Nanobody design against a bacterial stress-response A/B barrel protein

The starting design is a 124-residue nanobody that sits across a helix and a neighbouring strand of its target, a bacterial stress-response A/B barrel domain-containing protein. All structures and binding outcomes here are computed, and none rests on a measured affinity.

Target sequence: MINHIVLLKCRADIAEQQLSNLFCSLHDLVEKIPGLQSCTSGSNCSPEGMNRGYSHAFYMHFCSEQSRDAYLTHPQHEQVKLLIADALEKTKDNLLVMDF

Starting nanobody: QVQLVESVGGLVQPGDSLRLSCAASGPGSDPISYAWFRQVPGKEREFVSHIRNRDKTRYADSVEGRFTISRDSAKRTVYLQMNTLAPEDTAAYYCAASWTLTKDYYRPEKYESWGQGTLVTVSS

Co-folded model of the target and the binder:
Amino acid sequence: MINHIVLLKCRADIAEQQLSNLFCSLHDLVEKIPGLQSCTSGSNCSPEGMNRGYSHAFYMHFCSEQSRDAYLTHPQHEQVKLLIADALEKTKDNLLVMDF
Amino acid sequence: QVQLVESVGGLVQPGDSLRLSCAASGPGSDPISYAWFRQVPGKEREFVSHIRNRDKTRYADSVEGRFTISRDSAKRTVYLQMNTLAPEDTAAYYCAASWTLTKDYYRPEKYESWGQGTLVTVSS
Repeated sequence: MINHIVLLKCRADIAEQQLSNLFCSLHDLVEKIPGLQSCTSGSNCSPEGMNRGYSHAFYMHFCSEQSRDAYLTHPQHEQVKLLIADALEKTKDNLLVMDF
Repeated sequence: QVQLVESVGGLVQPGDSLRLSCAASGPGSDPISYAWFRQVPGKEREFVSHIRNRDKTRYADSVEGRFTISRDSAKRTVYLQMNTLAPEDTAAYYCAASWTLTKDYYRPEKYESWGQGTLVTVSS
């Protein structure tokens, strides 16, 4: 099982509807991508002030490394990557990924 | 964590209609899905209906065609319209919410937030 965690620095001027569409599209992948078991997402609500500019996150469970690898190049995931890119701040470190 | 508050239920007669609402409040992002469950004393919570992103809906066989789940995103509120009520619909009704989408939407343990429940009684 693979836990795929992604933190995003979403740009401050992003429209609320655009952001909603992005996360809806990420969740839609649960039905479309074999081996993707669940998707969780949300905005930062930590009061500690240690988010370092990362405003949002999503978290996916995969049944295997192989299903996670297939997801990374899946055509449906590639389409959502365009939505992610458009939502991000235009900075070098706008995305952080950790798998375990 | 988002808090859920159901509307007041009621005592109705067979064939009547009743609409329940469930308002979400609190910080953070909106849930990706909402569901209604119901429980008769001494039994486990039973799935009633589910609504998820893009307003895709699911219903238990026992209520399909009679009950309708809907939501108003601007008000952060989910509704259950219950038509053609029968005595077997008597139960405590619970609103639930989740920030995780899975295929197991009918399982109570997949929901992170729950209302306190509201009683609906159908009698003659």

Numbering is sequential along each chain, with no antibody scheme applied. The nanobody's CDR2 faces the helix, where R52, R54 and K56 form salt bridges with the target's acidic patch, D28 and E31. CDR3 runs along the strand, with W99 and L101 pairing backbone to backbone with target S41 and C39, while I32 of CDR1 rests on target H27. Every swap is made in the nanobody, and each design is built on and compared with the best so far, the template.

Design 1. R54→K changes a CDR2 arginine that lies against target D28, forms a salt bridge with it and hydrogen-bonds to S25. Predicted affinity decreases, and the complex cannot be modelled reliably. Lysine keeps the charge, so the loss probably reflects the reach and broader hydrogen bonding of arginine's guanidinium group.

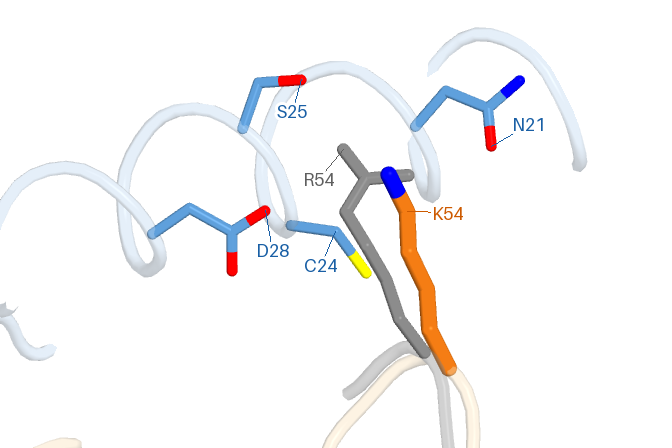
R54→K beside target N21, C24, S25 and D28, with the old side chain gray, the new one orange and target residues blue. These views use one predicted model apiece and draw its polar contacts as dashes; some don't hold up in repeat predictions, and the text doesn't count them.

Design 2. R52→K alters the arginine bridging target D28 and E31, and L101→H replaces a leucine that leans on target H27 and pairs with the backbone of C39. The design scores below the template in predicted affinity. No dependable binding mode emerges, and either swap could be responsible.

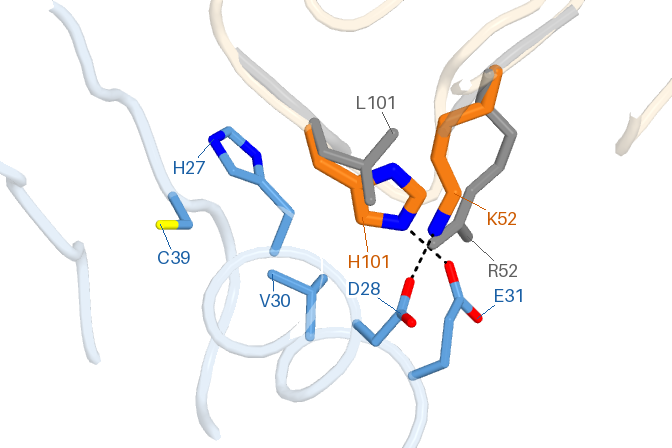
L101→H and R52→K, with target H27, D28, V30, E31 and C39.

Design 3. T100→R changes the CDR3 threonine that nestles against target T40 and hydrogen-bonds to it. This is expected to reduce affinity. The nanobody's placement becomes uncertain, perhaps because a long, charged side chain cannot reproduce threonine's close fit against the strand.

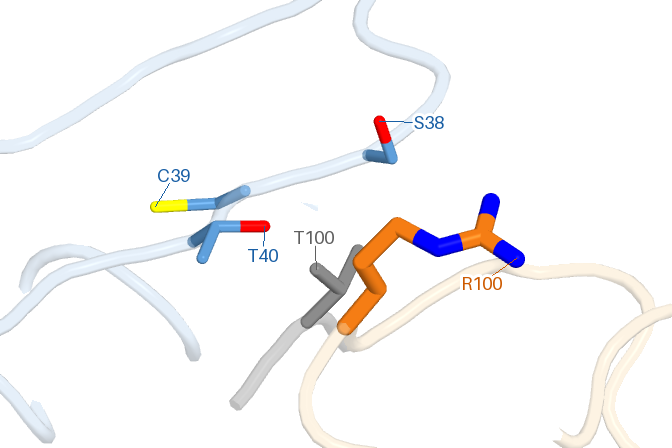
T100→R next to target S38, C39 and T40.

Design 4. P31→I changes a CDR1 residue with no persistent target contact, and L101→S replaces the leucine on target H27. Predicted affinity increases, and both swaps enter the template. I31 makes no lasting contact either. S101 keeps the packing and backbone pairing while adding hydrogen bonds to H27 and the backbone of C39. A small hydroxyl seems suited to this junction of helix and strand, though an indirect contribution from I31 cannot be excluded.

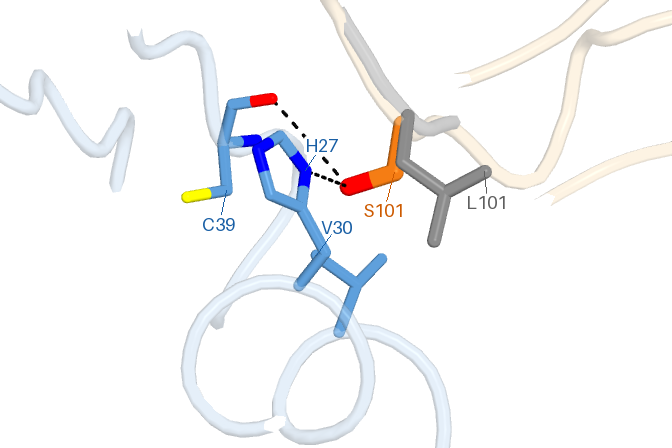
L101→S among target H27, V30 and C39.

Design 5. R52→D and R54→G remove arginines paired with the target's acidic patch, while S101→Q lengthens the residue bonded to target H27 and C39. Predicted affinity is far lower, and no convincing complex forms. Putting a carboxylate near D28 and E31 while stripping away positive charge is a plausible cause, but the glutamine's share is unknown.

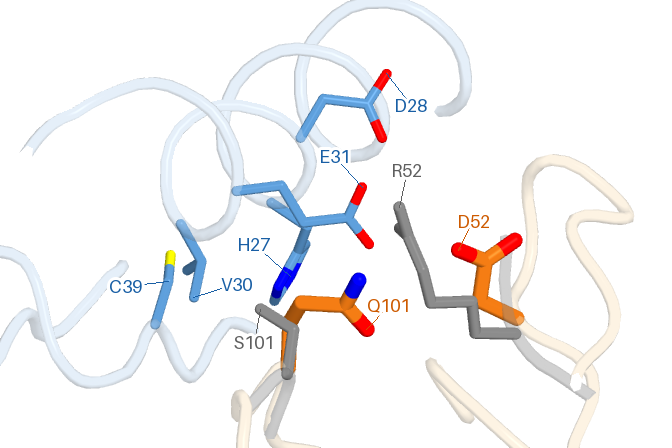
S101→Q and R52→D, with target H27, D28, V30, E31 and C39.

Design 6. T100→K replaces the threonine on target T40, and K103→T shortens a CDR3 lysine that only brushes target V30 and Q37. Together they are expected to reduce affinity sharply. T103 and S101 now pack against V30, and R54 gains a hydrogen bond to target N21 while losing its packing on D28. K100, however, only grazes C39 and T40, and W99 loses its backbone bond to S41. With design 3, this suggests that long basic residues at 100 unsettle the strand pairing.

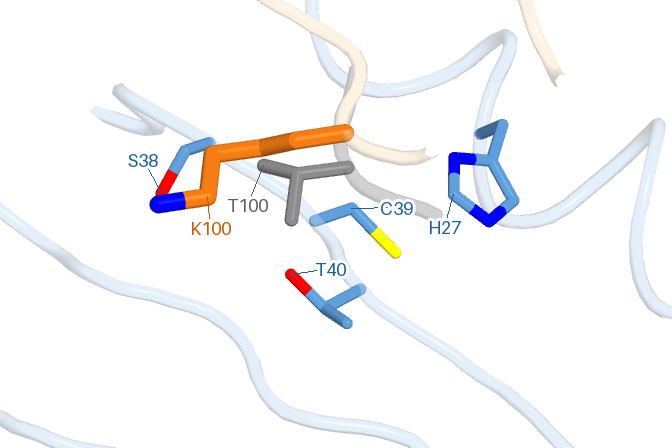
T100→K near target H27, S38, C39 and T40.

Design 7. S101→N puts an amide in place of the hydroxyl at target H27 and C39. Predicted affinity is essentially unchanged, so the template keeps serine. N101 preserves the backbone pairing, packs on H27 and V30, and hydrogen-bonds to E31 and the backbone of H27. Nearby, K103 engages target V30 and Q37, and R54 reaches N21. These gains may merely offset the serine's lost bonds.

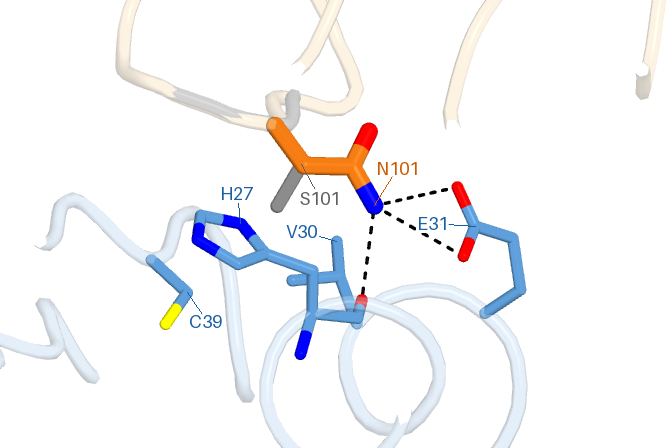
S101→N with target H27, V30, E31 and C39.

Design 8. D30→V changes a CDR1 aspartate that, in the template, lies on target G42 and hydrogen-bonds to the side chain and backbone of S43. R58→N replaces a CDR2 arginine paired with target E31. Predicted affinity is lower. The valine hardly reaches S41 and G42, N58 has no stable contact, and R52 loses its salt bridge to D28. Polar anchors are lost on both strand and helix, and either loss could matter.

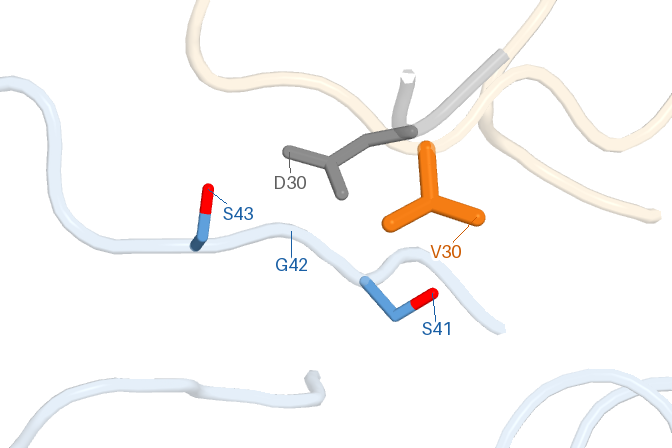
D30→V beside target S41, G42 and S43.

Design 9. S101→P replaces the serine that bonds to target H27 and pairs with C39. Predicted affinity decreases steeply, and the model finds no reliable docking position. Proline lacks both a hydroxyl and a backbone NH, and it constrains the loop, so it probably breaks the pairing with the strand.

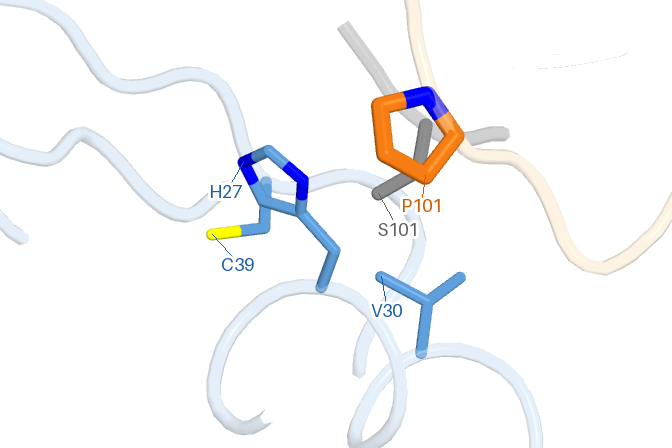
S101→P with target H27, V30 and C39.

Design 10. W99→N changes a tryptophan whose only steady contact is its backbone bond to target S41. The swap is expected to enhance affinity and is carried forward. N99 keeps that bond and adds another to the backbone of S41. A compact amide can apparently satisfy the strand's edge where the indole offered little.

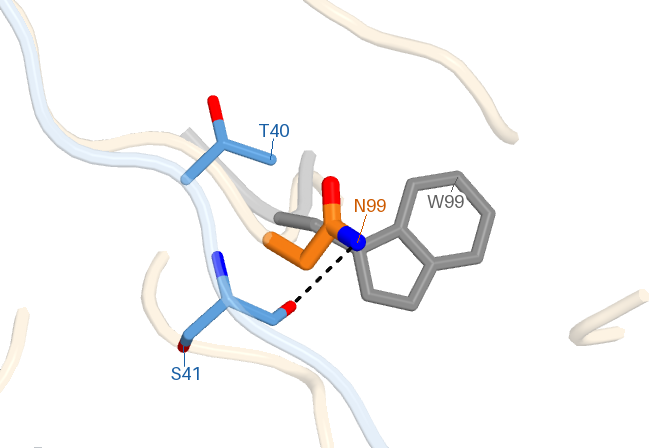
W99→N next to target T40 and S41.

Design 11. N53→Y enlarges a CDR2 residue that touches target C24 and hydrogen-bonds to its backbone and to D28. K110→Y changes a CDR3 position without steady target contact. This design scores above the template in predicted affinity and replaces it. Y53 spreads over C24, H27 and D28, bonding to the side chain and backbone of D28, although R54 gives up its S25 bond and its packing on D28. Broader coverage of the helix is the likelier explanation, since Y110 remains out of contact, but the swaps are not separated.

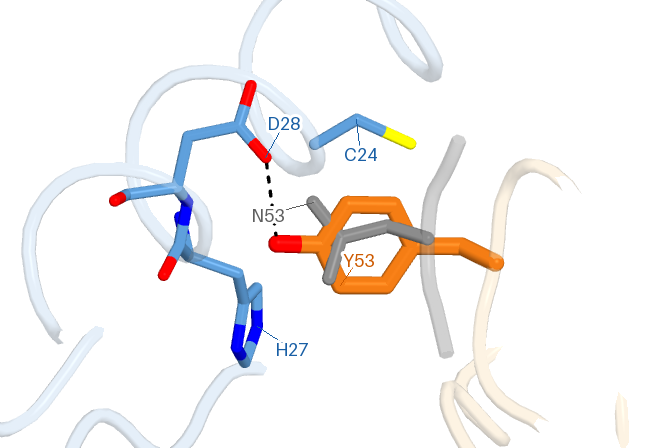
N53→Y against target C24, H27 and D28.

Design 12. G28→P changes a CDR1 glycine with no regular target contact, and D30→V replaces the aspartate on target G42 and S43. Predicted affinity is much lower. P28 forms no lasting contact, while the valine packs on target F23 and abandons S43. That hydrophobic contact seems a poor substitute for the hydrogen bonds, and proline may also distort the loop.

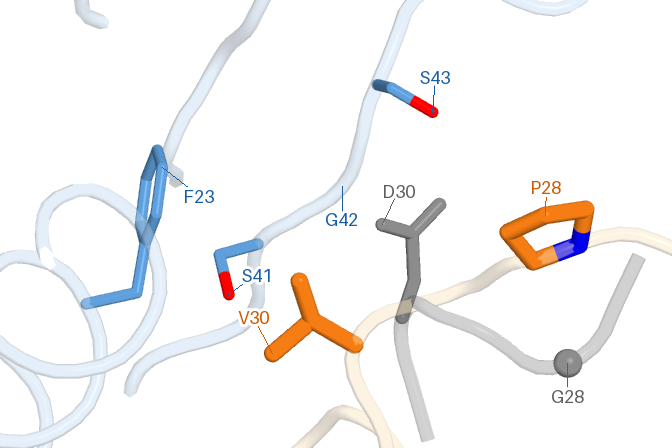
D30→V and G28→P, with target F23, S41, G42 and S43.

Design 13. R52→N removes the arginine bridging target D28 and E31, Y53→W enlarges the ring on C24, H27 and D28, and K103→R changes the lysine skimming V30 and Q37. Predicted affinity is higher, and all three join the template. W53 keeps the packing and a hydrogen bond to D28 while restoring the bond to the backbone of C24. R103 hydrogen-bonds to the backbones of target V30 and L36. N52 scarcely contacts E31, so the salt bridges from 52 are dispensable in this setting, perhaps offset by the other swaps.

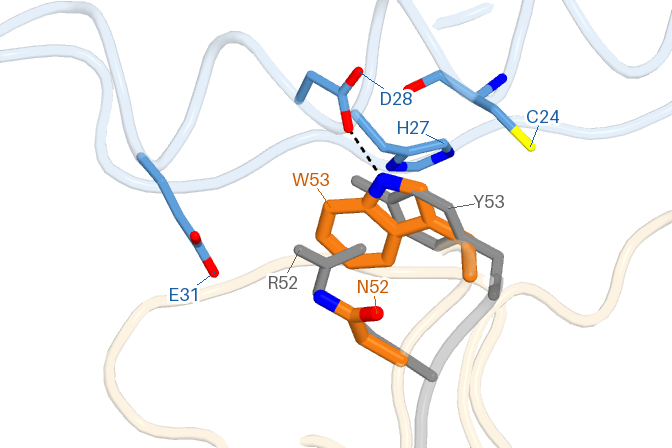
Y53→W and R52→N, with target C24, H27, D28 and E31.

Design 14. N99→R replaces the asparagine bonded to target S41, and S101→N changes the serine touching H27, V30 and C39. The pair is expected to reduce affinity. N101 makes the same contacts as in design 7, R99 retains only the backbone pairing, and W53 loses its bond to C24. Because S101→N was neutral earlier, suspicion falls on position 99, although the template has changed since.

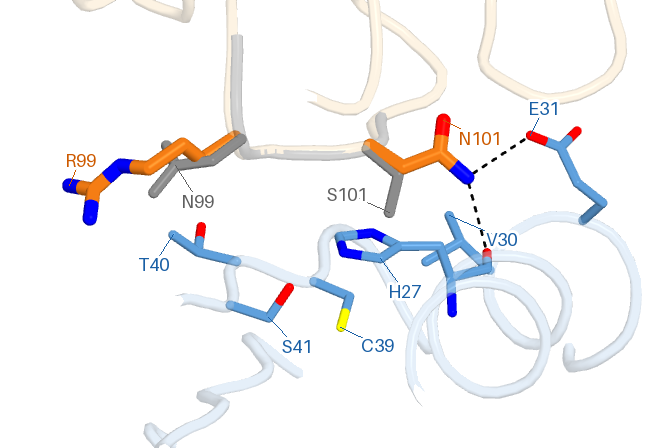
S101→N and N99→R, with target H27, V30, E31, C39, T40 and S41.

Design 15. D30→R reverses the charge at target G42 and S43, R58→Y replaces the arginine paired with E31, and R103→Q changes the one holding the backbones of V30 and L36. Predicted affinity decreases. R30 leaves the strand for a salt bridge with target E16, Y58 offers E31 a neutral hydrogen bond, and Q103 holds V30 but not L36. The new salt bridge apparently cannot make up for these combined losses.

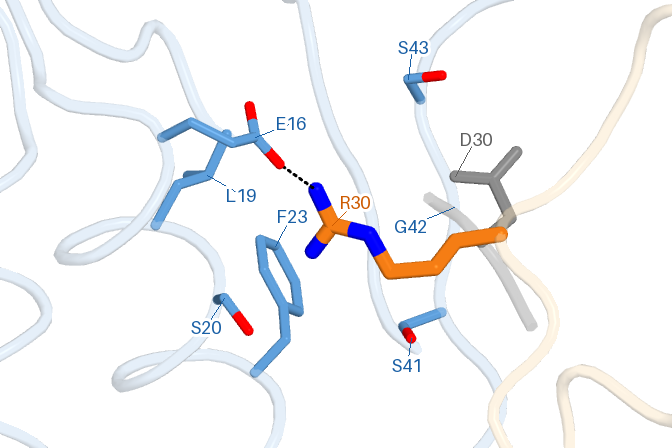
D30→R with target E16, F23, S41, G42 and S43.

Design 16. W53→H shrinks the ring covering target C24, H27 and D28, N99→W returns tryptophan to the site at S41, and Y110→K restores lysine at a position without steady contact. In predicted affinity, the design scores below the template. H53 keeps the hydrogen bonds but no longer packs on D28, W99 only skims the target, and K110 stays out of contact. D30 also loses a bond to S43, and S101 its packing on V30. Weaker strand pairing would fit design 10, though the smaller ring may contribute.

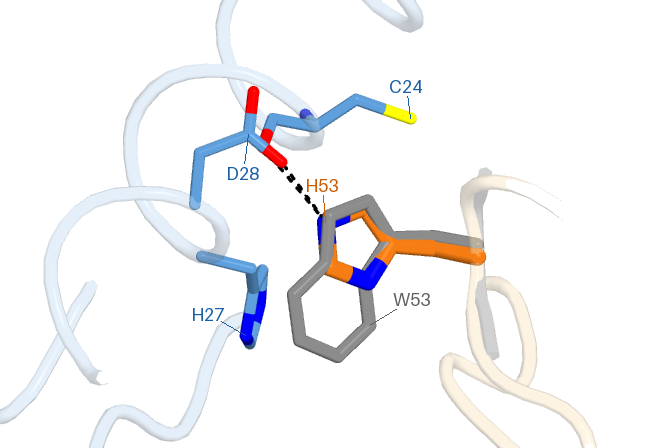
W53→H against target C24, H27 and D28.

Design 17. D30→G removes the side chain at target G42 and S43, R54→K changes the arginine now on C24 and D28, and R58→M replaces the one paired with E31. Predicted affinity is lower. K54 forms salt bridges with D28 and E31, but G30 only just reaches S41 and M58 has no stable contact. W53 loses its bond to C24, and S101 slips off V30. As in designs 8 and 15, positions 30 and 58 change together, so their effects remain entangled.

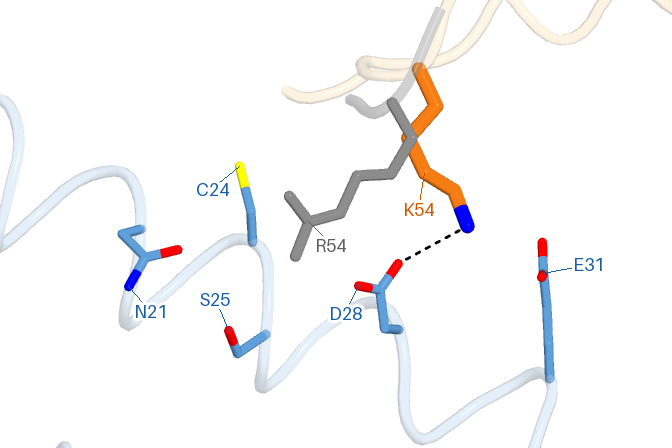
R54→K with target N21, C24, S25, D28 and E31.

The best overall is design 13, which differs from the start by P31→I, R52→N, N53→W, W99→N, L101→S, K103→R and K110→Y. Its predicted affinity is far higher than the starting design's, and its interface is modelled with confidence.

Final nanobody: QVQLVESVGGLVQPGDSLRLSCAASGPGSDIISYAWFRQVPGKEREFVSHINWRDKTRYADSVEGRFTISRDSAKRTVYLQMNTLAPEDTAAYYCAASNTSTRDYYRPEYYESWGQGTLVTVSS

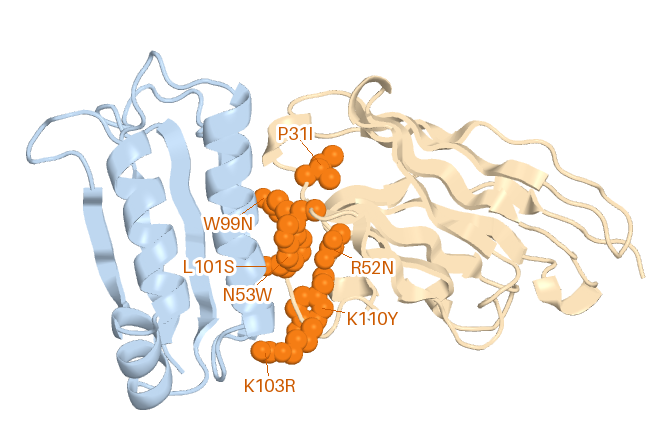
The final complex, with the target pale blue, the nanobody pale orange and the side chains that differ from the start as orange spheres.

Along the target's C39–S43 strand, the predictions favor compact polar side chains and intact backbone pairing: asparagine at nanobody position 99, threonine at 100, serine or possibly asparagine at 101, and aspartate at 30. On the helix, they favor a large hydrogen-bonding aromatic at 53 covering target C24, H27 and D28, with I32 also on H27. Arginines at 54 and 58 meet the target's acidic D28 and E31, and another at 103 reaches the backbones of V30 and L36. Position 52 can do without its charge in the final setting, and the contacts reveal no role for I31 or Y110.

The predictions argue most directly against proline at 101, arginine at 100, tryptophan at 99 and lysine at 54. On evidence from combined swaps, they also disfavor lysine at 100, an acidic residue facing the acidic patch, and giving up the anchors at 30 and 58.